# Shaping a minibinder for a UPF0125 protein

The target is the UPF0125 protein HMPREF1487_06685 from Gammaproteobacteria, or possibly one domain of it. The binder is a helical miniprotein of 73 residues.

Target sequence: MAERITIEVALALHDEQALIAQEVPVGTTVREALELSGMAERFPKVPIDTLAVGLFGKVIPDADTRVLEAGDRIELYRPLIADPKEARKRRAELAKARKEGGAD

Starting binder: SYRRTEFAFIRAVGRFQLVKELWKLAKDDPEARKEALEQARELLKAARELRKVVSGDELEIVEEMIKVSREIL

Co-folded model of the target and the binder:
């Protein structure tokens, strides 16, 4: 039916990592592919929708409108919490929660 | 393997963003300065290892990581 392209979604946090390859329709945006990937379901304690998103190391501000091309790798980066005490606390809480919830 | 390098690269990009955000705060916040220095040291270590194995556009980003980290440290 609709023409499809292959893309990847990758996550690499302190001690969590995953790569999901998927086919999506031509015209799919970065945000839509993230939703389709199942990454949020795989890591339910990770706030996927708040993470910085990039393509091949370049953080993008336009994930909701950026249209994917075949072979794109969507990258999810660690949380950006500006308060250094909160950032350390948040990282420790996330690492603890992942160990208690099991690896996905 | 390539997947180990890809994950290390992605992890380093995230650390790079954190370093840049903390450094914006550093002149007015001693705790942000302390954390920025700690993160920059870790970033520099990771980026030097990545420089050995990445190429092209990823190498350009890794070289920027090294440059910024050294300027902070």
């Amino acid at each position: 039916m609709a023409e499809r392209i292959t893309i990847e979604v990758a996550l690499a946090l302190h001690d969590e990592q995953a790569l999901i390859a998927q086919e999506v329709p031509v015209g799919t945006t970065v945000r839509e592919a993230l939703e389709l990937s199942g990454m949020a379901e795989r890591f339910p304690k990770v706030p996927i929708d708040t993470l910085a998103v990039g393509l091949f190391g370049k953080v993008i501000p336009d994930a909701d409108t950026r249209v994917l091309e075949a072979g794109d790798r969507i990258e999810l980066y660690r949380p950006l919490i500006a308060d250094p005490k909160e950032a350390r606390k948040r990282r420790a809480e996330l690492a603890k929660a992942r160990k208690e919830g099991g690896a996905d | 393997s390539y997947r180990r390098t890809e994950f290390a690269f992605i992890r380093a990009v995230g650390r790079f963003q954190l370093v840049k955000e903390l450094w914006k705060l550093a002149k007015d916040d001693p705790e942000a300065r302390k954390e920025a220095l700690e993160q920059a040291r870790e970033l520099l270590k990771a980026a030097r290892e990545l420089r050995k194995v990445v190429s092209g556009d990823e190498l350009e980003i890794v070289e920027e990581m090294i440059k910024v980290s050294r300027e902070i440290l």

The site combines several target strands with neighboring loops and a helix. In the starting model, binder helix 1 supplies most of the contacts: F7 lies against target A12, Q17, A18 and L19, while I10 meets target A12, E75 and Y77. Binder F9 and V13 reach the target loop around G57, and E58 on binder helix 3 forms a salt bridge with target R73.

All structures and outcomes here come from computation, not from experiment. Each trial makes one substitution in the working design, meaning the best binder so far, and is judged against it.

## Trial 1: I10S

Here's the takeaway for I10S: predicted binding deteriorates sharply. Isoleucine on helix 1 rests against target A12, E75 and Y77, whereas the serine variant cannot be placed reliably on the target. A small, polar side chain probably gives up important nonpolar packing. I10 stays.

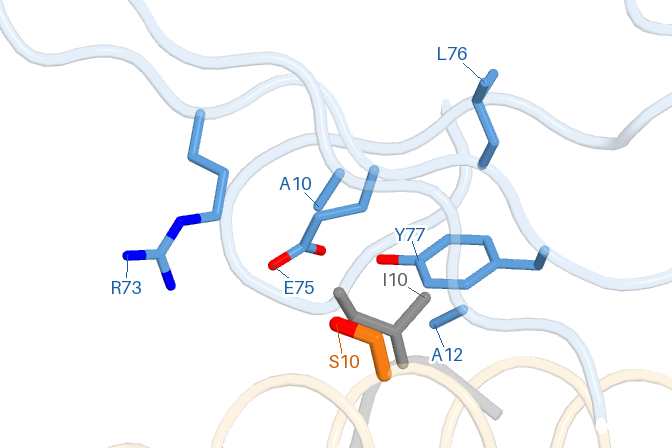
I10S, with the old side chain in gray, the new one in orange and target residues, including A12, E75 and Y77, in blue. These views use one predicted model apiece and draw its polar contacts as dashes; the discussion ignores those that don't recur across predictions.

## Trial 2: Q17E

The Q17E variant shows essentially unchanged binding in the model. Glutamine and glutamate are similar in shape, and both touch target V59 from helix 1. The negative charge brings no evident benefit, so the binder keeps Q17.

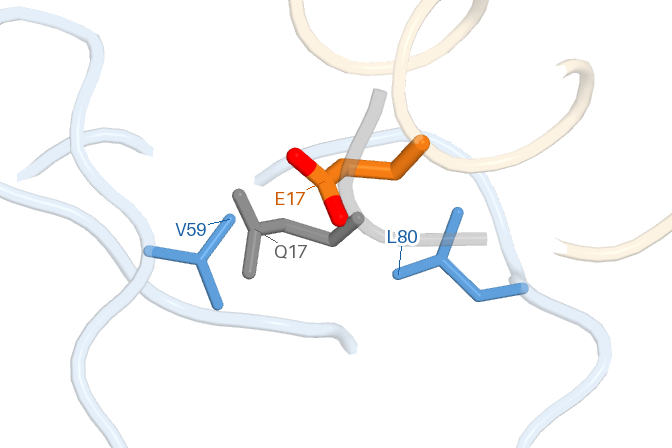
Binder Q17E beside target V59 and L80.

## Trial 3: R3K

According to the prediction, R3K makes the binder no better or worse at holding the target. Both long side chains lean on target L19 from the start of helix 1, which may make them interchangeable. Binder E6 adds packing against target R73, but the substitution is not kept.

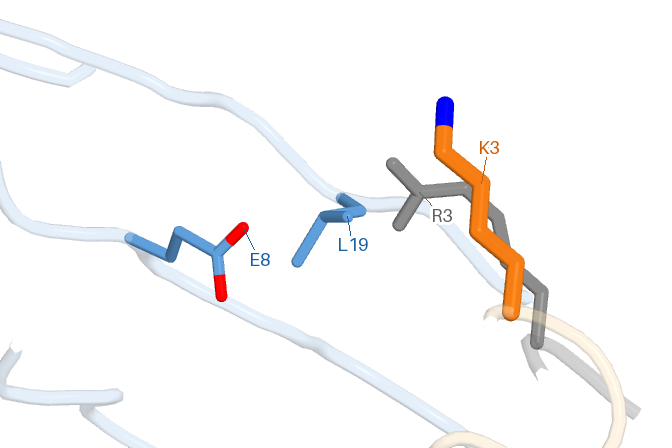
R3K near target E8 and L19.

## Trial 4: R15W

The R15W change seems to do little for predicted binding. Arginine on helix 1 sits near another positive charge, target R78. Tryptophan removes that pairing but finds no stable contact itself. New contacts elsewhere, including binder L22 with target A82, bring no net gain, and R15 remains.

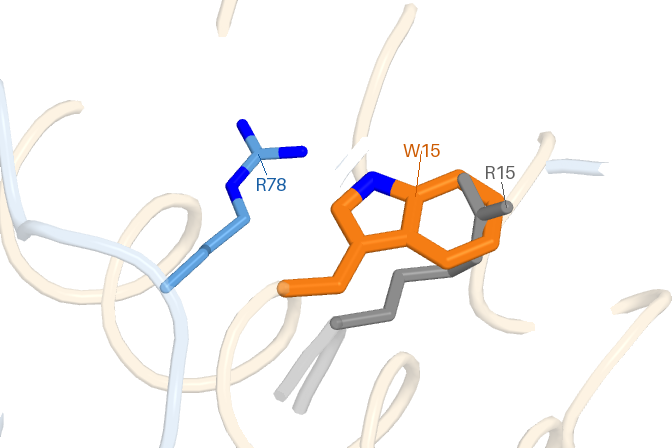
R15W alongside target R78.

## Trial 5: Q17R

For Q17R, the takeaway is that predicted binding improves. Glutamine touches only target V59, while arginine also reaches L80. Its longer chain may let it lie across both nonpolar side chains while its charged tip stays in water. Q17R joins the working design.

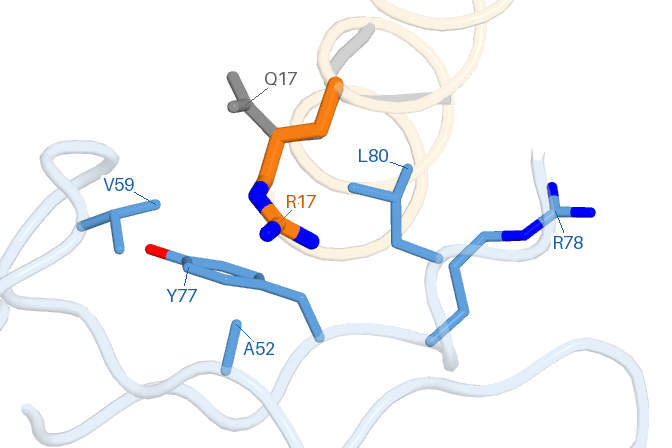
Binder Q17R among target A52, V59 and L80.

## Trial 6: F7N

The F7N variant shows poorer computed binding. The phenylalanine ring on helix 1 spans target A12, Q17, A18 and L19, but asparagine retains only target Q17. It is probably too small and polar to cover this largely hydrophobic strand surface. F7 stays.

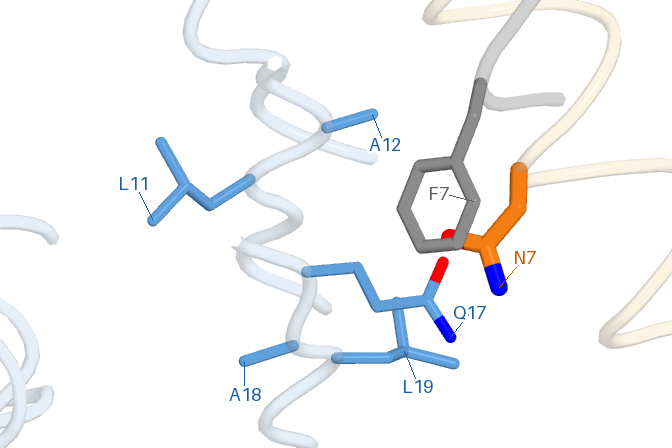
F7N facing target A12, Q17, A18 and L19.

## Trial 7: I10Y

According to the prediction, I10Y makes the binder far worse at holding the target. Isoleucine's packing on target A12, E75 and Y77 gives way to a complex too uncertain to interpret. Together with the serine result, this suggests that the spot needs a moderately sized nonpolar residue. I10 is retained.

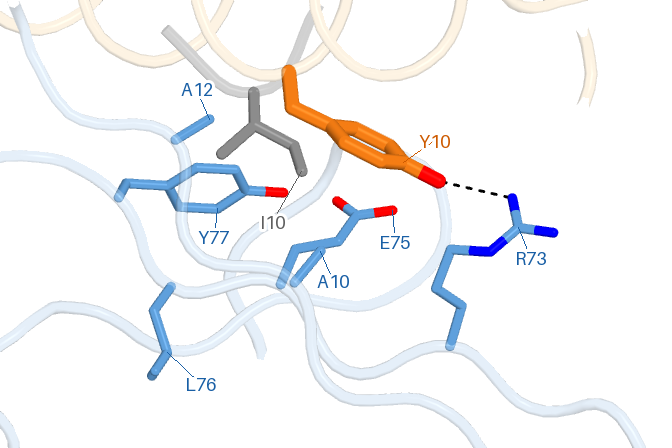
I10Y with target A12, E75 and Y77.

## Trial 8: R17Y

The R17Y change seems to hurt modelled binding. Tyrosine keeps arginine's contact with target V59 but loses L80, and binder E21 loses its own contact with that leucine. A rigid ring may follow this loop surface less easily than a flexible chain. The working design keeps R17.

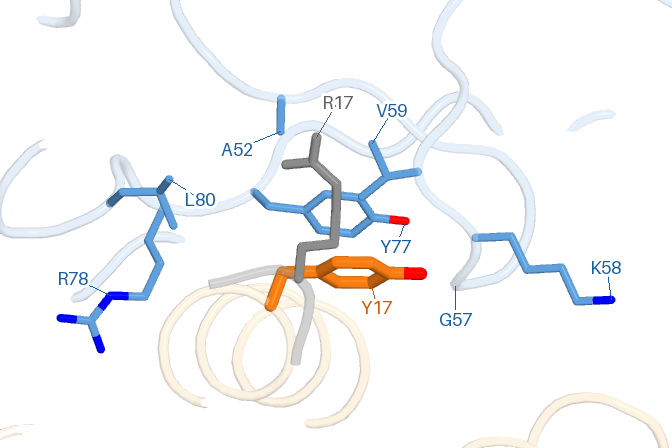
R17Y beside target V59 and L80.

## Trial 9: V13A

Here's the takeaway for V13A: computed binding holds steady. Valine on helix 1 touches target G57 and Y77, while alanine reaches only Y77, and binder R17 picks up target A52. A smaller nonpolar residue appears acceptable here but offers no advantage, so V13 stays.

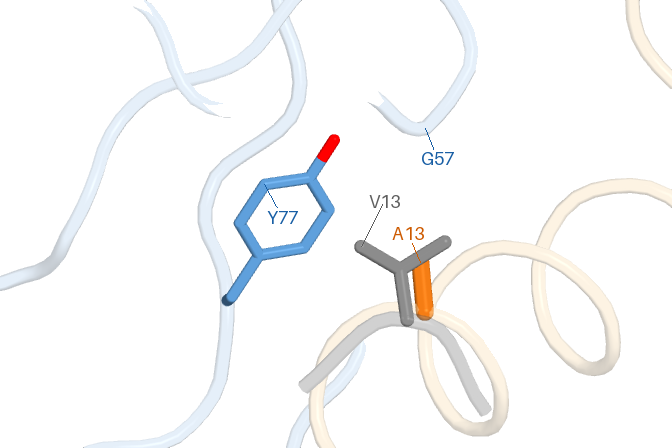
V13A next to target G57 and Y77.

## Trial 10: D57K

The D57K variant shows better predicted binding. Aspartate on helix 3 has no consistent partner, whereas lysine reaches target F56, plausibly laying its hydrocarbon stem against the ring. A salt bridge also appears between binder E38 and target R91, so the benefit may not be entirely local. D57K is carried forward with Q17R.

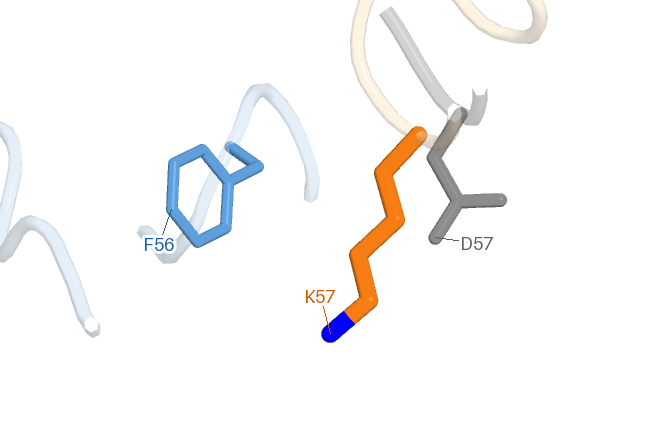
Binder D57K beside target F56.

## Trial 11: V13E

In the prediction, V13E leaves the binder much worse at holding the target. Glutamate touches target G57 and Y77 just as valine does, so the local contacts alone do not explain the drop. Partly burying a negative charge is a plausible cost. The bridge from binder E38 to target R91 also disappears, and the substitution is dropped.

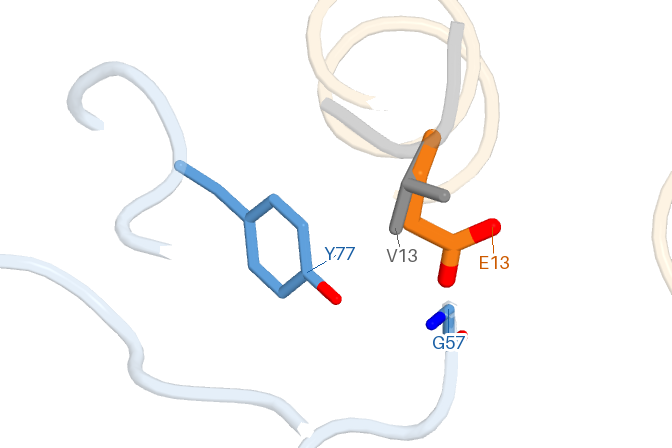
V13E with target G57 and Y77.

## Trial 12: G14W

The G14W change seems to make little difference to computed binding. Glycine on helix 1 only grazes target Y77 and R78, while tryptophan rests on R78 and hydrogen bonds to the backbone of target P79. Losses on helix 2 may offset this: binder E31 gives up its salt bridge to target R88, and binder A32 leaves target P84. G14 remains.

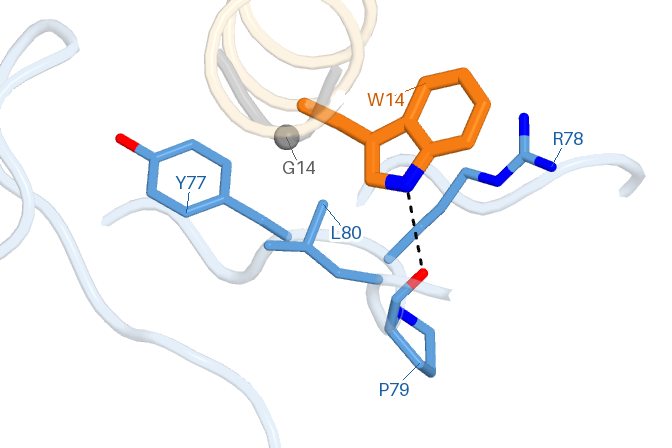
G14W near target Y77, R78 and P79.

## Trial 13: E6V

The takeaway for E6V is that modelled binding improves. Glutamate on helix 1 forms a salt bridge with target R73 in the starting model, but in the working design it simply lies against it, as valine does. With valine, binder Y2 gains a hydrogen bond to target E8 and packs against target E8 and L19. The shorter side chain may let this end of the helix settle closer. E6V enters the working design.

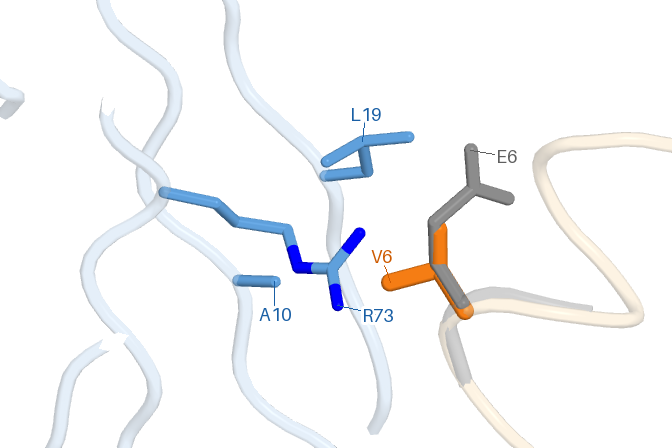
E6V among target A10, L19 and R73.

## Trial 14: V13R

The V13R variant shows weaker binding in the model. Arginine preserves valine's contacts with target G57 and Y77 and adds a hydrogen bond to the G57 backbone, but binder R17 loses target V59. With both charges now faring poorly, the position appears to prefer something small and neutral. V13 stays.

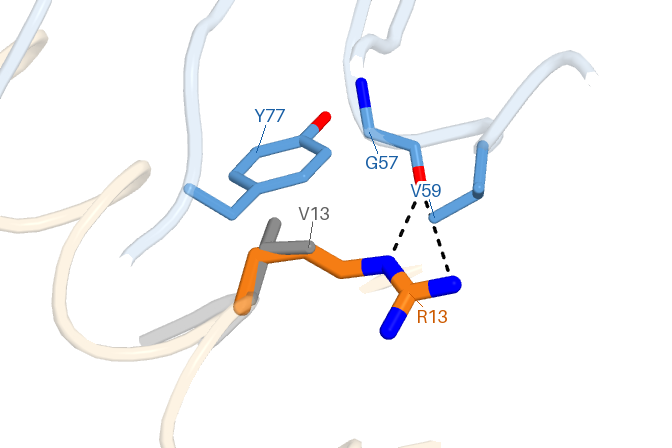
V13R near target G57, V59 and Y77.

## Trial 15: I10V

According to the prediction, I10V leaves the binder's hold about the same. Valine loses target A10 but keeps A12, E75 and Y77, while binder V6 gains target L19. Unlike serine or tyrosine, it preserves a compact, branched, nonpolar shape, which is probably what matters. The working design retains I10.

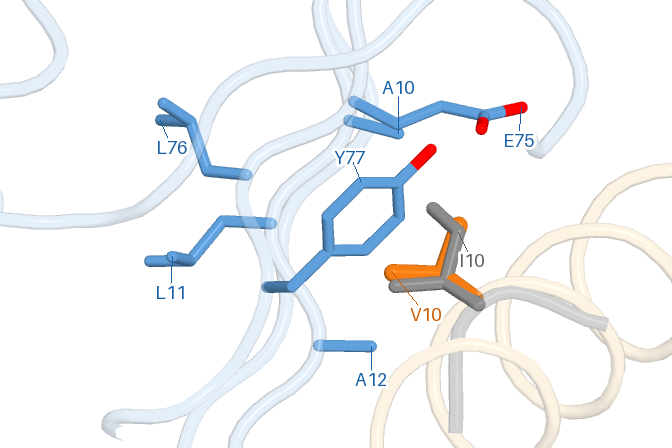
Binder I10V facing target A10, A12, E75 and Y77.

## Trial 16: E38A

The E38A change seems neutral for predicted binding. In the working design, this helix 2 glutamate only brushes target R91, and alanine does likewise, so little is there to lose. Binder L18 gains a contact with target A87, but the substitution is not adopted.

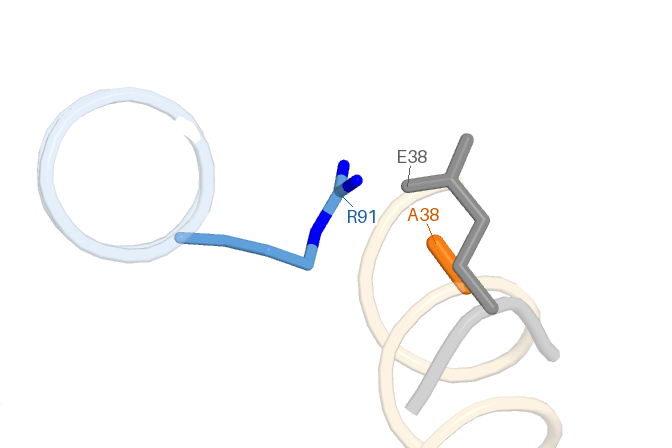
E38A alongside target R91.

## Trial 17: R3H

Here's the takeaway for R3H: predicted binding holds steady. Arginine now makes only glancing contact with target L19, and histidine sits against it more fully. As lysine is also neutral in effect, this position appears tolerant. R3 stays.

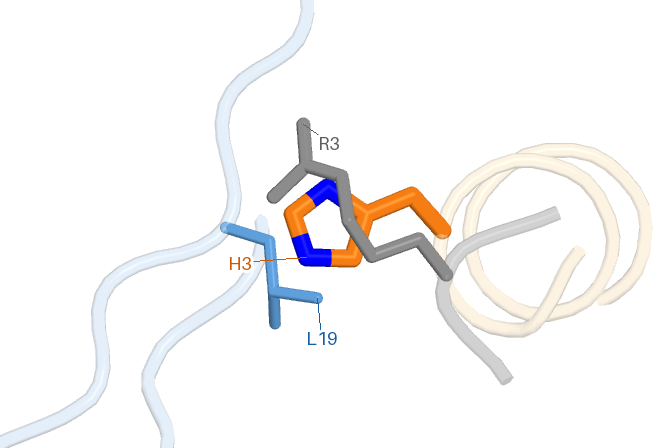
R3H next to target L19.

## Trial 18: R15L

The R15L variant shows about the same computed binding. Leucine removes the positive charge near target R78 and scarcely contacts that residue. Binder L18 and E38 gain packing on target A87 and R91, respectively. As with tryptophan, the result suggests that the neighboring like charges cost little, and R15 is kept.

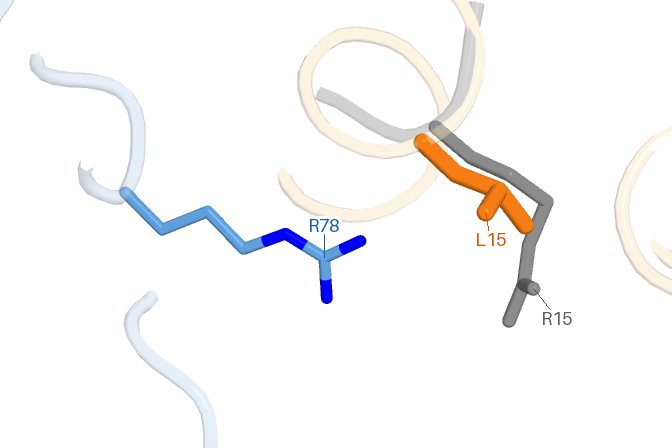
R15L beside target R78.

## The resulting design

The best design combines E6V, Q17R and D57K, and its predicted binding is far better than that of the starting binder.

Final binder: SYRRTVFAFIRAVGRFRLVKELWKLAKDDPEARKEALEQARELLKAARELRKVVSGKELEIVEEMIKVSREIL

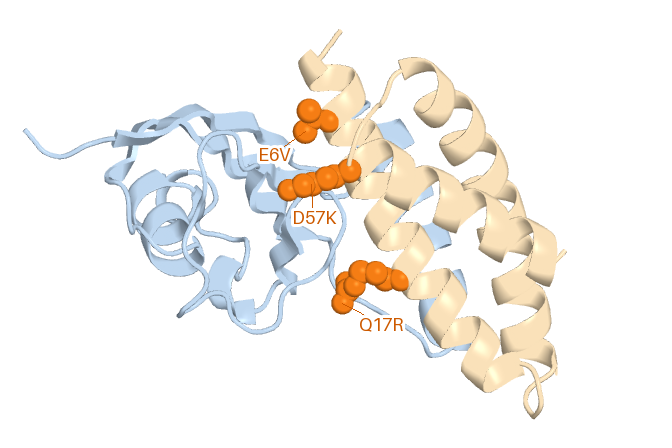
The final complex, with the target in pale blue, the binder in pale orange and the E6V, Q17R and D57K side chains as orange spheres.

## What this target wants from a binder

The predictions favor a nonpolar face on binder helix 1. At position 7, phenylalanine covers the target strands better than asparagine. Position 10 suits isoleucine or valine, and position 13 suits valine or alanine.

Around that core, the models prefer valine to glutamate at binder position 6, arginine at 17 beside target V59, and lysine at 57 against target F56. Arginine's extra contact with target L80 is absent from the final model, so the reason for its advantage remains tentative. That model also has hydrogen bonds from binder Y2 and R11, and salt bridges from binder E31 and E35 to target R88 and from binder E58 to target R73, though no trial tests those binder residues directly.

The predictions argue most strongly against serine or tyrosine at binder position 10 and glutamate at 13, and also against asparagine at 7, arginine at 13 and tyrosine at 17. The substitutions tried at 3, 14, 15 and 38 change little, even when they add contacts. What the models favor is a closely fitting hydrophobic center, with long charged side chains kept around it.